# Tuning a minibinder against heat shock protein HslJ

The target was heat shock protein HslJ from Intrasporangiaceae, possibly a single domain of it. The site was a set of strands and adjoining loops, where exposed methionines sat among arginines and threonines.

Target sequence: MTENVADNTAGNTAGNTAGNAIHGTEWTVQELGGEVTAPPKPQLSFGADGRLTGTTGVNRLMGEFEVRDGLLVVGNAATTRMAGPPEAMAQEQRLLELLGAEQAFVITGDRLEIGDGEAAALLVRPSIQPVPGEAAAGGAGSAETA

Starting binder, 76 residues: SNSAGFSALMKDPGFADFFAENFNYIGDKDEALDKLEDYFDKMIKDGKITEDDKDELMDFFDPEIAKWIAYYEAQQ

Every complex here was modeled, and every binding outcome is a prediction from those models rather than a measurement. Each mutant was made from the parent, meaning the best design up to that point, and all replacements were in the binder.

## The strand face and its neighboring loop

The first mutant combined Y to W at position 25, a loop residue resting on target M82, with W to F at position 68, which lay against target R60 and M62 from helix 4. Compared with the parent, it showed essentially no change in predicted affinity, and the parent stayed. W25 made no lasting contact and F68 kept only target R60, suggesting that the lost methionine contacts mattered little here.

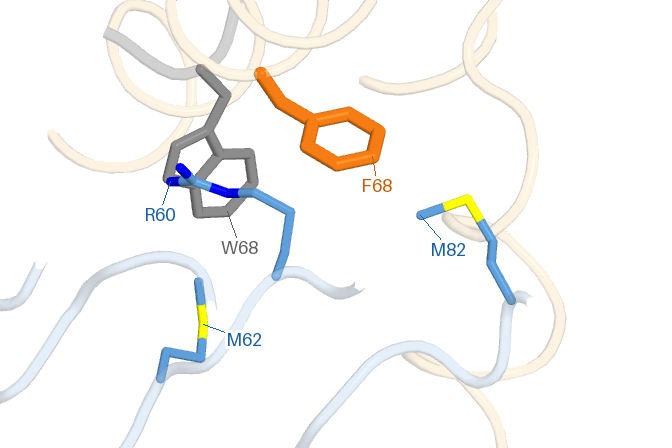
W to F at position 68, with the old side chain gray, the new one orange, and target R60, M62 and M82 blue. Only one of the repeated predictions is pictured each time, with dashes for its possible hydrogen bonds; the description keeps to bonds found in a majority of the models.

Next came F to A at position 6 and F to Q at position 15. In helix 1, F6 had covered target R51, M62, G63 and E64, while F15 in helix 2 met target M62 and A78. I'd call this pair a heavy loser for predicted binding. The binder could not be placed reliably, so the cost of removing two rings around target M62 is only an inference.

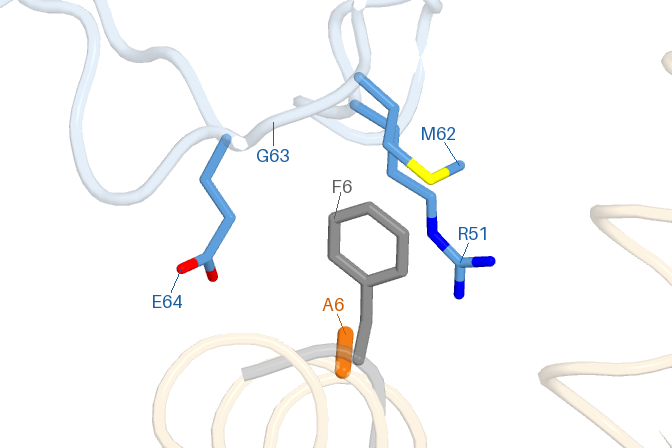
F to A at position 6, laid onto the parent's pose, with target R51, M62, G63 and E64.

F to Q at position 6 was paired with F to H at position 60, a helix 4 residue that leaned on target R51 and T53. The modeled interaction was far weaker than the parent's. Both new side chains reached only target R51, Q6 with a hydrogen bond, and binder N2 and W68 each lost a contact. Polar groups apparently could not replace the broad coverage of the phenyl rings.

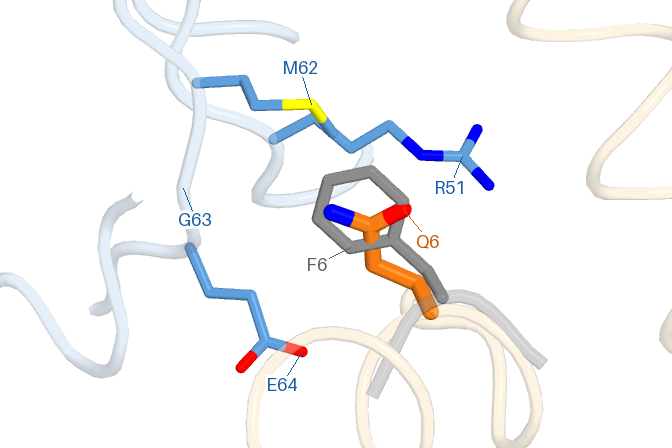
F to Q at position 6, beside target R51, M62, G63 and E64.

Another mutant carried S to D at position 7 and N to G at position 24. S7 in helix 1 had hydrogen bonded to target E64, and loop residue N24 had rested on target M82. Relative to the parent, predicted affinity rose, and this became the new parent. The contacts don't explain it: D7 sat near the like charge of target E64, G24 only grazed target T80 and M82, and binder W68 left target M62.

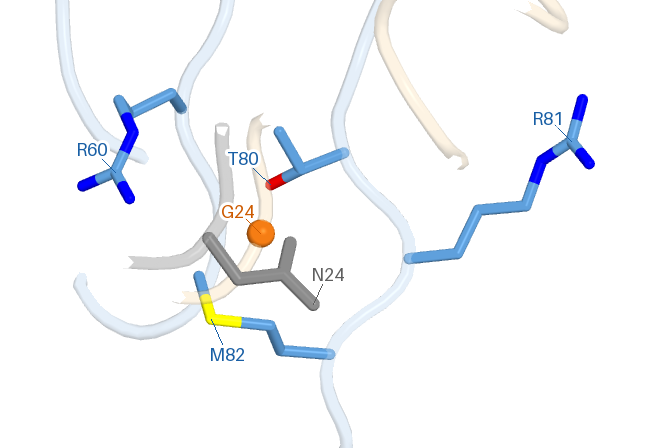
N to G at position 24, with target R60, T80, R81 and M82.

In helix 4, E to D at position 64 came with A to L at position 70. Binder E64 had just brushed target T53, and A70 had no regular partner. I'd put this one down as a loser for predicted binding. D64 formed a salt bridge to target R60 and L70 found no steady contact, so the interface offered no obvious reason.

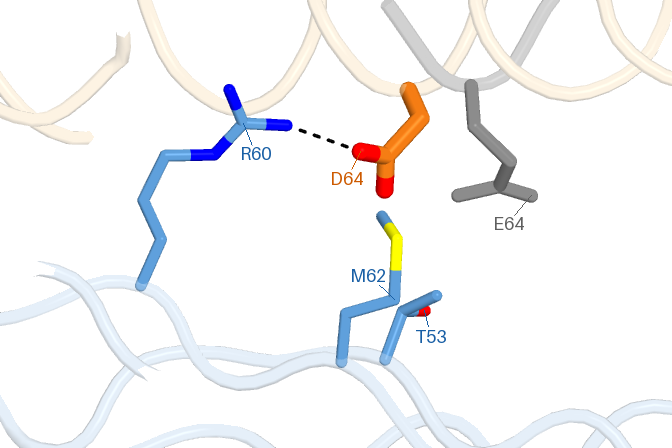
E to D at binder position 64, near target T53, R60 and M62.

F to N at position 19 was tried with A to E at position 74. From helix 2, F19 had spanned target R60, M62, A78, T79 and T80, whereas A74 in helix 4 had no stable contact. The resulting interaction was predicted to be much weaker than the parent's. N19 merely skimmed the patch, E74 reached target P132, and binder F6, F15 and F60 each lost a contact. The large ring may have helped seat its neighbors.

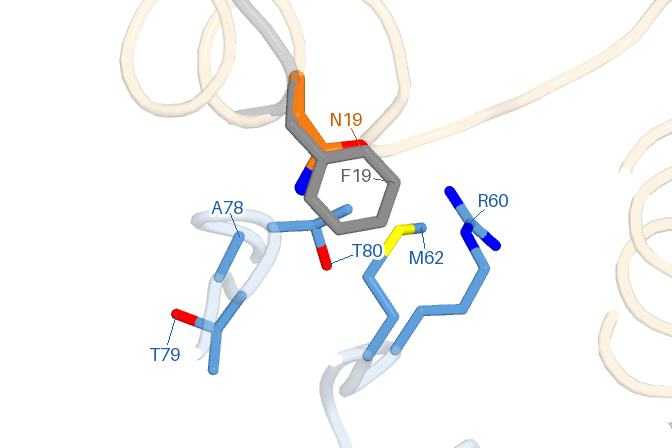
F to N at position 19, facing target R60, M62, A78, T79 and T80.

## Around target R51 and R60

Two loop replacements followed, S to N at position 3 and G to F at position 27. S3 had lightly touched target R51, and G27 had no consistent contact. Against the parent, this binder gained predicted affinity, and both replacements were carried forward. N3 hydrogen bonded to target R51 and the backbone of D49, while F27 grazed target R60. Binder Y25 also settled on target M82, and W68 gained a backbone hydrogen bond to target R60. The longer reach of asparagine plausibly helped, though neither replacement was tested alone.

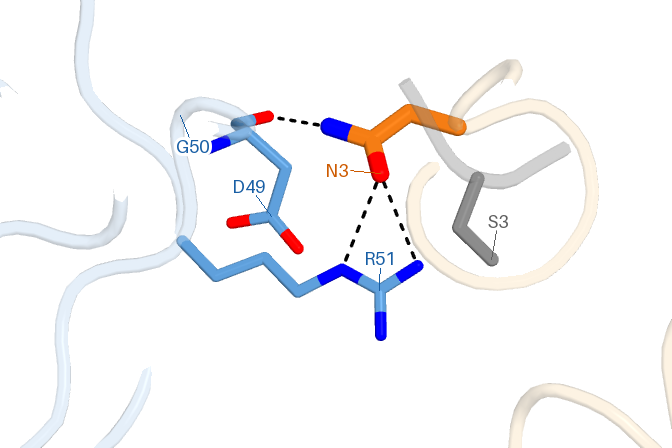
S to N at position 3, with target D49, G50 and R51.

The next mutant had F to L at position 6, the ring over target R51, M62, G63 and E64, and Y to W at position 25, next to target M82. I'd call it a big loser in the predictions. W25 kept its partner, but L6 held only target R51, and binder N3 lost its hydrogen bonds, although D7 gained a salt bridge to that arginine. Since W25 had appeared in a neutral mutant, I suspect leucine lacked the flat area needed at position 6.

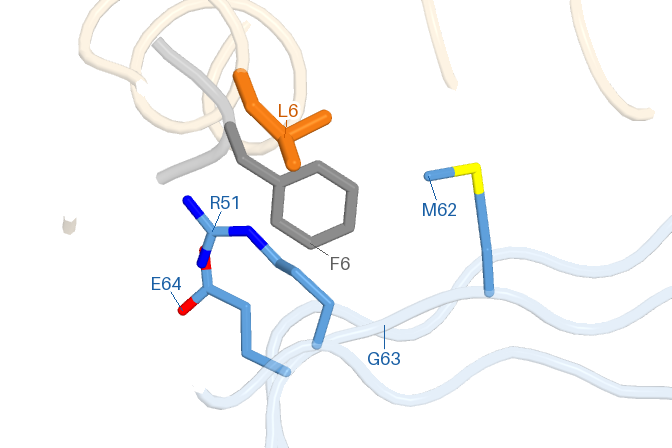
F to L at position 6, against target R51, M62, G63 and E64.

F to Y at position 27 accompanied F to N at position 60. F27 had skimmed target R60, while F60 in this parent covered target R51, T53 and M62. The computed interaction came out far weaker than the parent's. Y27 had no steady partner, N60 retained only target R51, and binder W68 lost its backbone hydrogen bond. Losing nonpolar cover over target T53 and M62 seems the likelier cause.

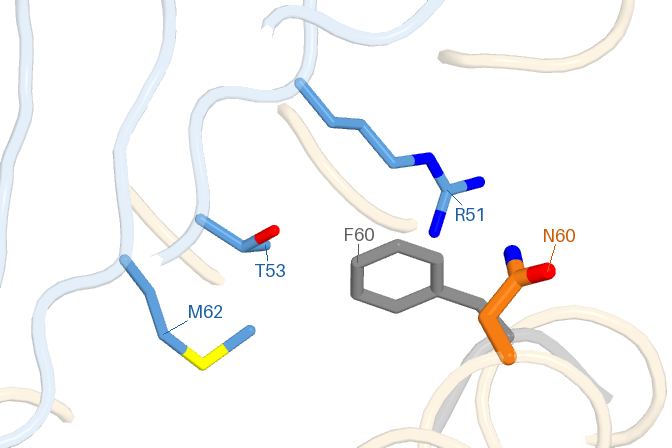
F to N at position 60, with target R51, T53 and M62.

Then came A to F at position 20 and W to Y at position 68. A20 in helix 2 had nestled against target T80 and R81, and W68 had engaged target R60 and M62. Compared with the parent, predicted affinity fell sharply. F20 touched only target R81, and Y68 only target R60, without the backbone hydrogen bond. A smaller ring at 68 had been tolerated earlier, so crowding at 20 is plausible, but the tyrosine could also have contributed.

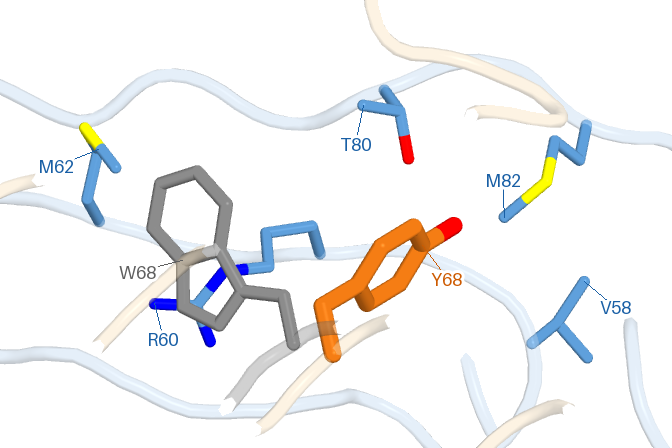
W to Y at position 68, among target V58, R60, M62, T80 and M82.

G to E at position 24 was combined with Y to A at position 71. G24 had made a backbone hydrogen bond to target R60. Y71 in helix 4 had lain on target P40, Q43 and T55 and bonded to the backbone of target K41. I'd call the pair neutral for predicted binding, and it was not kept. A71 lost those contacts, while E24 met target T80 and M82 and hydrogen bonded to the backbone of R81. Either gain offset loss, or neither position mattered much.

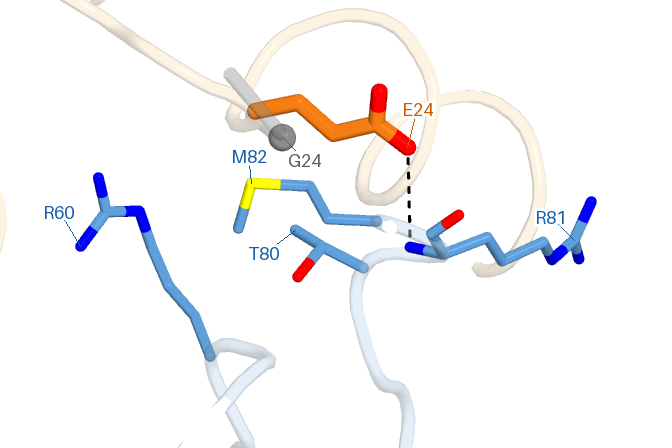
G to E at position 24, beside target R60, T80, R81 and M82.

## The patches on either side of target M62

One mutant joined F to S at position 19 with F to Y at position 60. Both rings had touched target M62, F19 on the T79 side and F60 on the R51 side. With these replacements, the predicted interaction was far weaker than the parent's. No dependable binding arrangement emerged, though serine was presumably too small to fill the space F19 left.

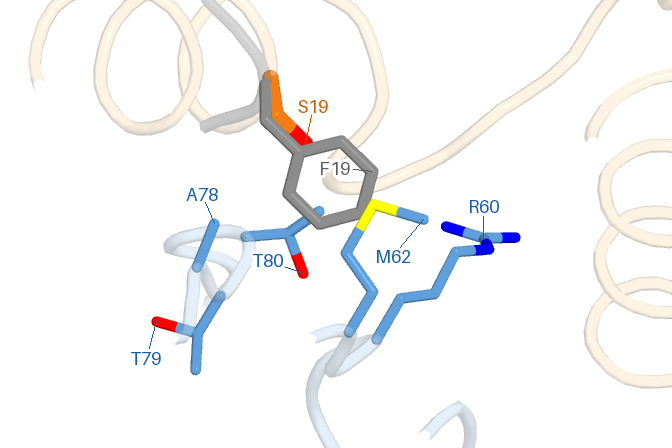
F to S at position 19, laid onto the parent's pose, with target R60, M62, A78, T79 and T80.

N to E at position 3 came with F to H at position 19. N3 had bonded to target D49 and R51, and F19 had stretched from target R60 and M62 to A78, T79 and T80. Relative to the parent, the binder lost predicted affinity. E3 only brushed its former partners and H19 kept just target M62 and T79, while binder N2 picked up a backbone hydrogen bond to target R51. Histidine may have partly imitated the phenyl ring while covering less surface.

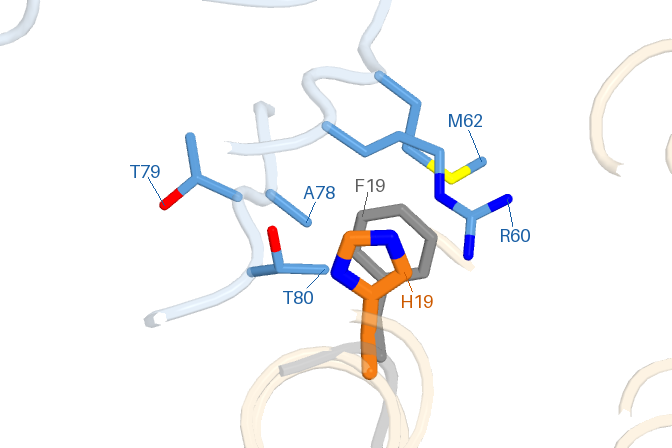
F to H at position 19, near target R60, M62, A78, T79 and T80.

Adjacent helix 4 residues changed next, E to A at position 56 and L to F at position 57. E56 had formed a salt bridge with target R51, which L57 touched lightly. I'd rate this a major loser for modeled binding. Neither new residue held a contact, and binder N3 and W68 lost hydrogen bonds to target R51 and R60, respectively. A new salt bridge from binder E21 to target R81 did not compensate. E56 may have positioned target R51, or the bulkier F57 may have disturbed the binder's packing.

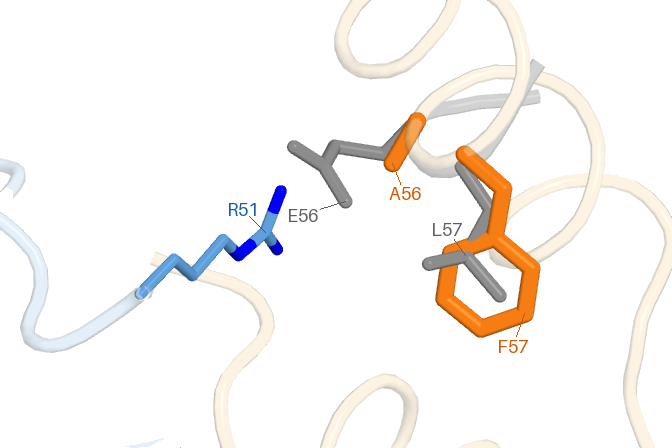
E to A at position 56 and L to F at position 57, with target R51.

N to D at position 3, the partner of target D49 and R51, was tested with F to Y at position 19, on the patch beside target R60. This binder formed a much weaker predicted interaction than the parent. D3 made a salt bridge to target R51 but sat near the negative D49, and binder E56 lost its own bridge. Y19 slipped off target R60, and W68 lost its bond there. Charge repulsion and the added hydroxyl were both plausible causes.

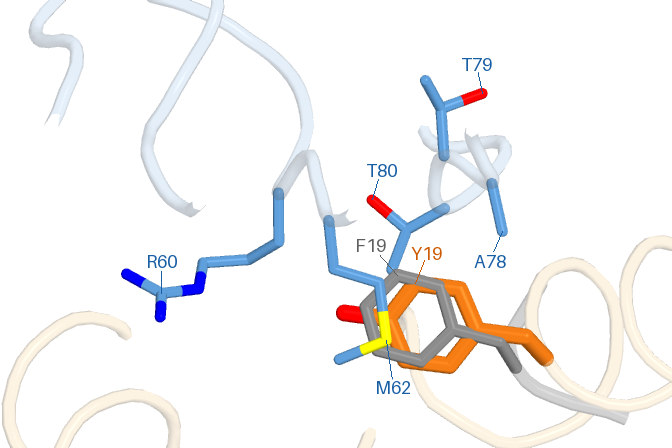
F to Y at position 19, with target R60, M62, A78, T79 and T80.

F to Y at position 19 appeared again, now with F to K at position 60, the ring over target R51, T53 and M62. Compared with the parent, the computed loss of affinity was large. Y19 kept all of F19's partners this time. K60 formed a salt bridge to target D49 but brought positive charge beside target R51, which lost its links to binder N3 and E56. Lysine probably suited that spot poorly, though a cost from tyrosine cannot be excluded.

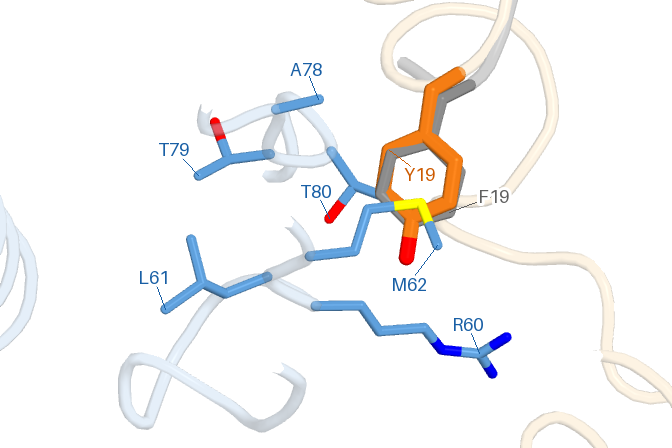
F to Y at position 19, among target R60, L61, M62, A78, T79 and T80.

In helix 1, D to K at position 7 was paired with M to H at position 10. D7 had sat near target E64, and M10 had spread over target M62, G63, E64, N76 and A77. I'd call these a loser by a wide margin for predicted binding. K7 scarcely reached target E64 despite the favorable charge. H10 kept target M62 and G63 and bonded to the backbone of N76, while binder F23, E56 and W68 lost polar contacts. Flexible methionine may have fitted this surface better than a polar ring.

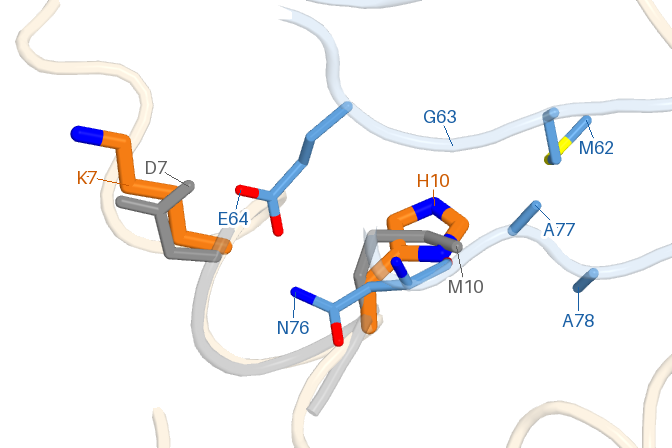
M to H at position 10 and D to K at position 7, with target M62, G63, E64, N76, A77 and A78.

F to L at position 60 came with F to V at position 61. Both helix 4 rings had touched target M62, and F60 also met target R51 and T53. The modeled interaction was far weaker than the parent's. L60 kept only target R51, V61 had no lasting contact, and binder N3 and E56 lost their polar links. Side chains that were nonpolar but smaller apparently could not reach target M62.

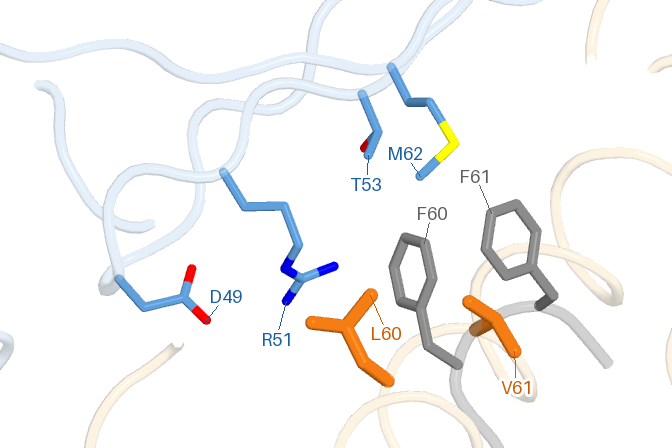
F to L at position 60 and F to V at position 61, near target D49, R51, T53 and M62.

## The whole interface

The best design carried S to N at position 3, S to D at position 7, N to G at position 24 and G to F at position 27. It was predicted to bind far better than the starting binder, and its interface was modeled with confidence.

Final sequence: SNNAGFDALMKDPGFADFFAENFGYIFDKDEALDKLEDYFDKMIKDGKITEDDKDELMDFFDPEIAKWIAYYEAQQ

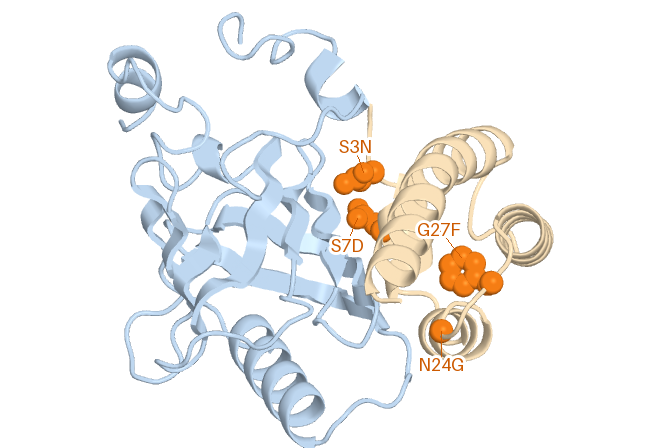
The final complex, with the target pale blue, the binder pale orange, and side chains that differ from the start as orange spheres.

The predictions favored a broad nonpolar cluster around target M62, built from binder F6, M10, F15, F19, F60 and F61. Every mutant that altered this cluster fared worse. Replacements always came in pairs, so the case is strongest for phenylalanine at the repeatedly tested positions 6, 19 and 60.

Around that cluster, the models favored a neutral hydrogen bonding side chain at binder position 3 for target D49 and R51, an acid at 56 for target R51, and probably a small residue at 20. D7, G24 and F27 belonged to improved designs, but their separate roles remained unclear. Positions 24, 25, 68 and 71 each tolerated a change in one pairing.

The predictions argued against shrinking the central rings or making them more polar, even with tyrosine, and against placing like charges beside target D49 or R51. New salt bridges and hydrogen bonds never made up for lost cover on the surface around target M62.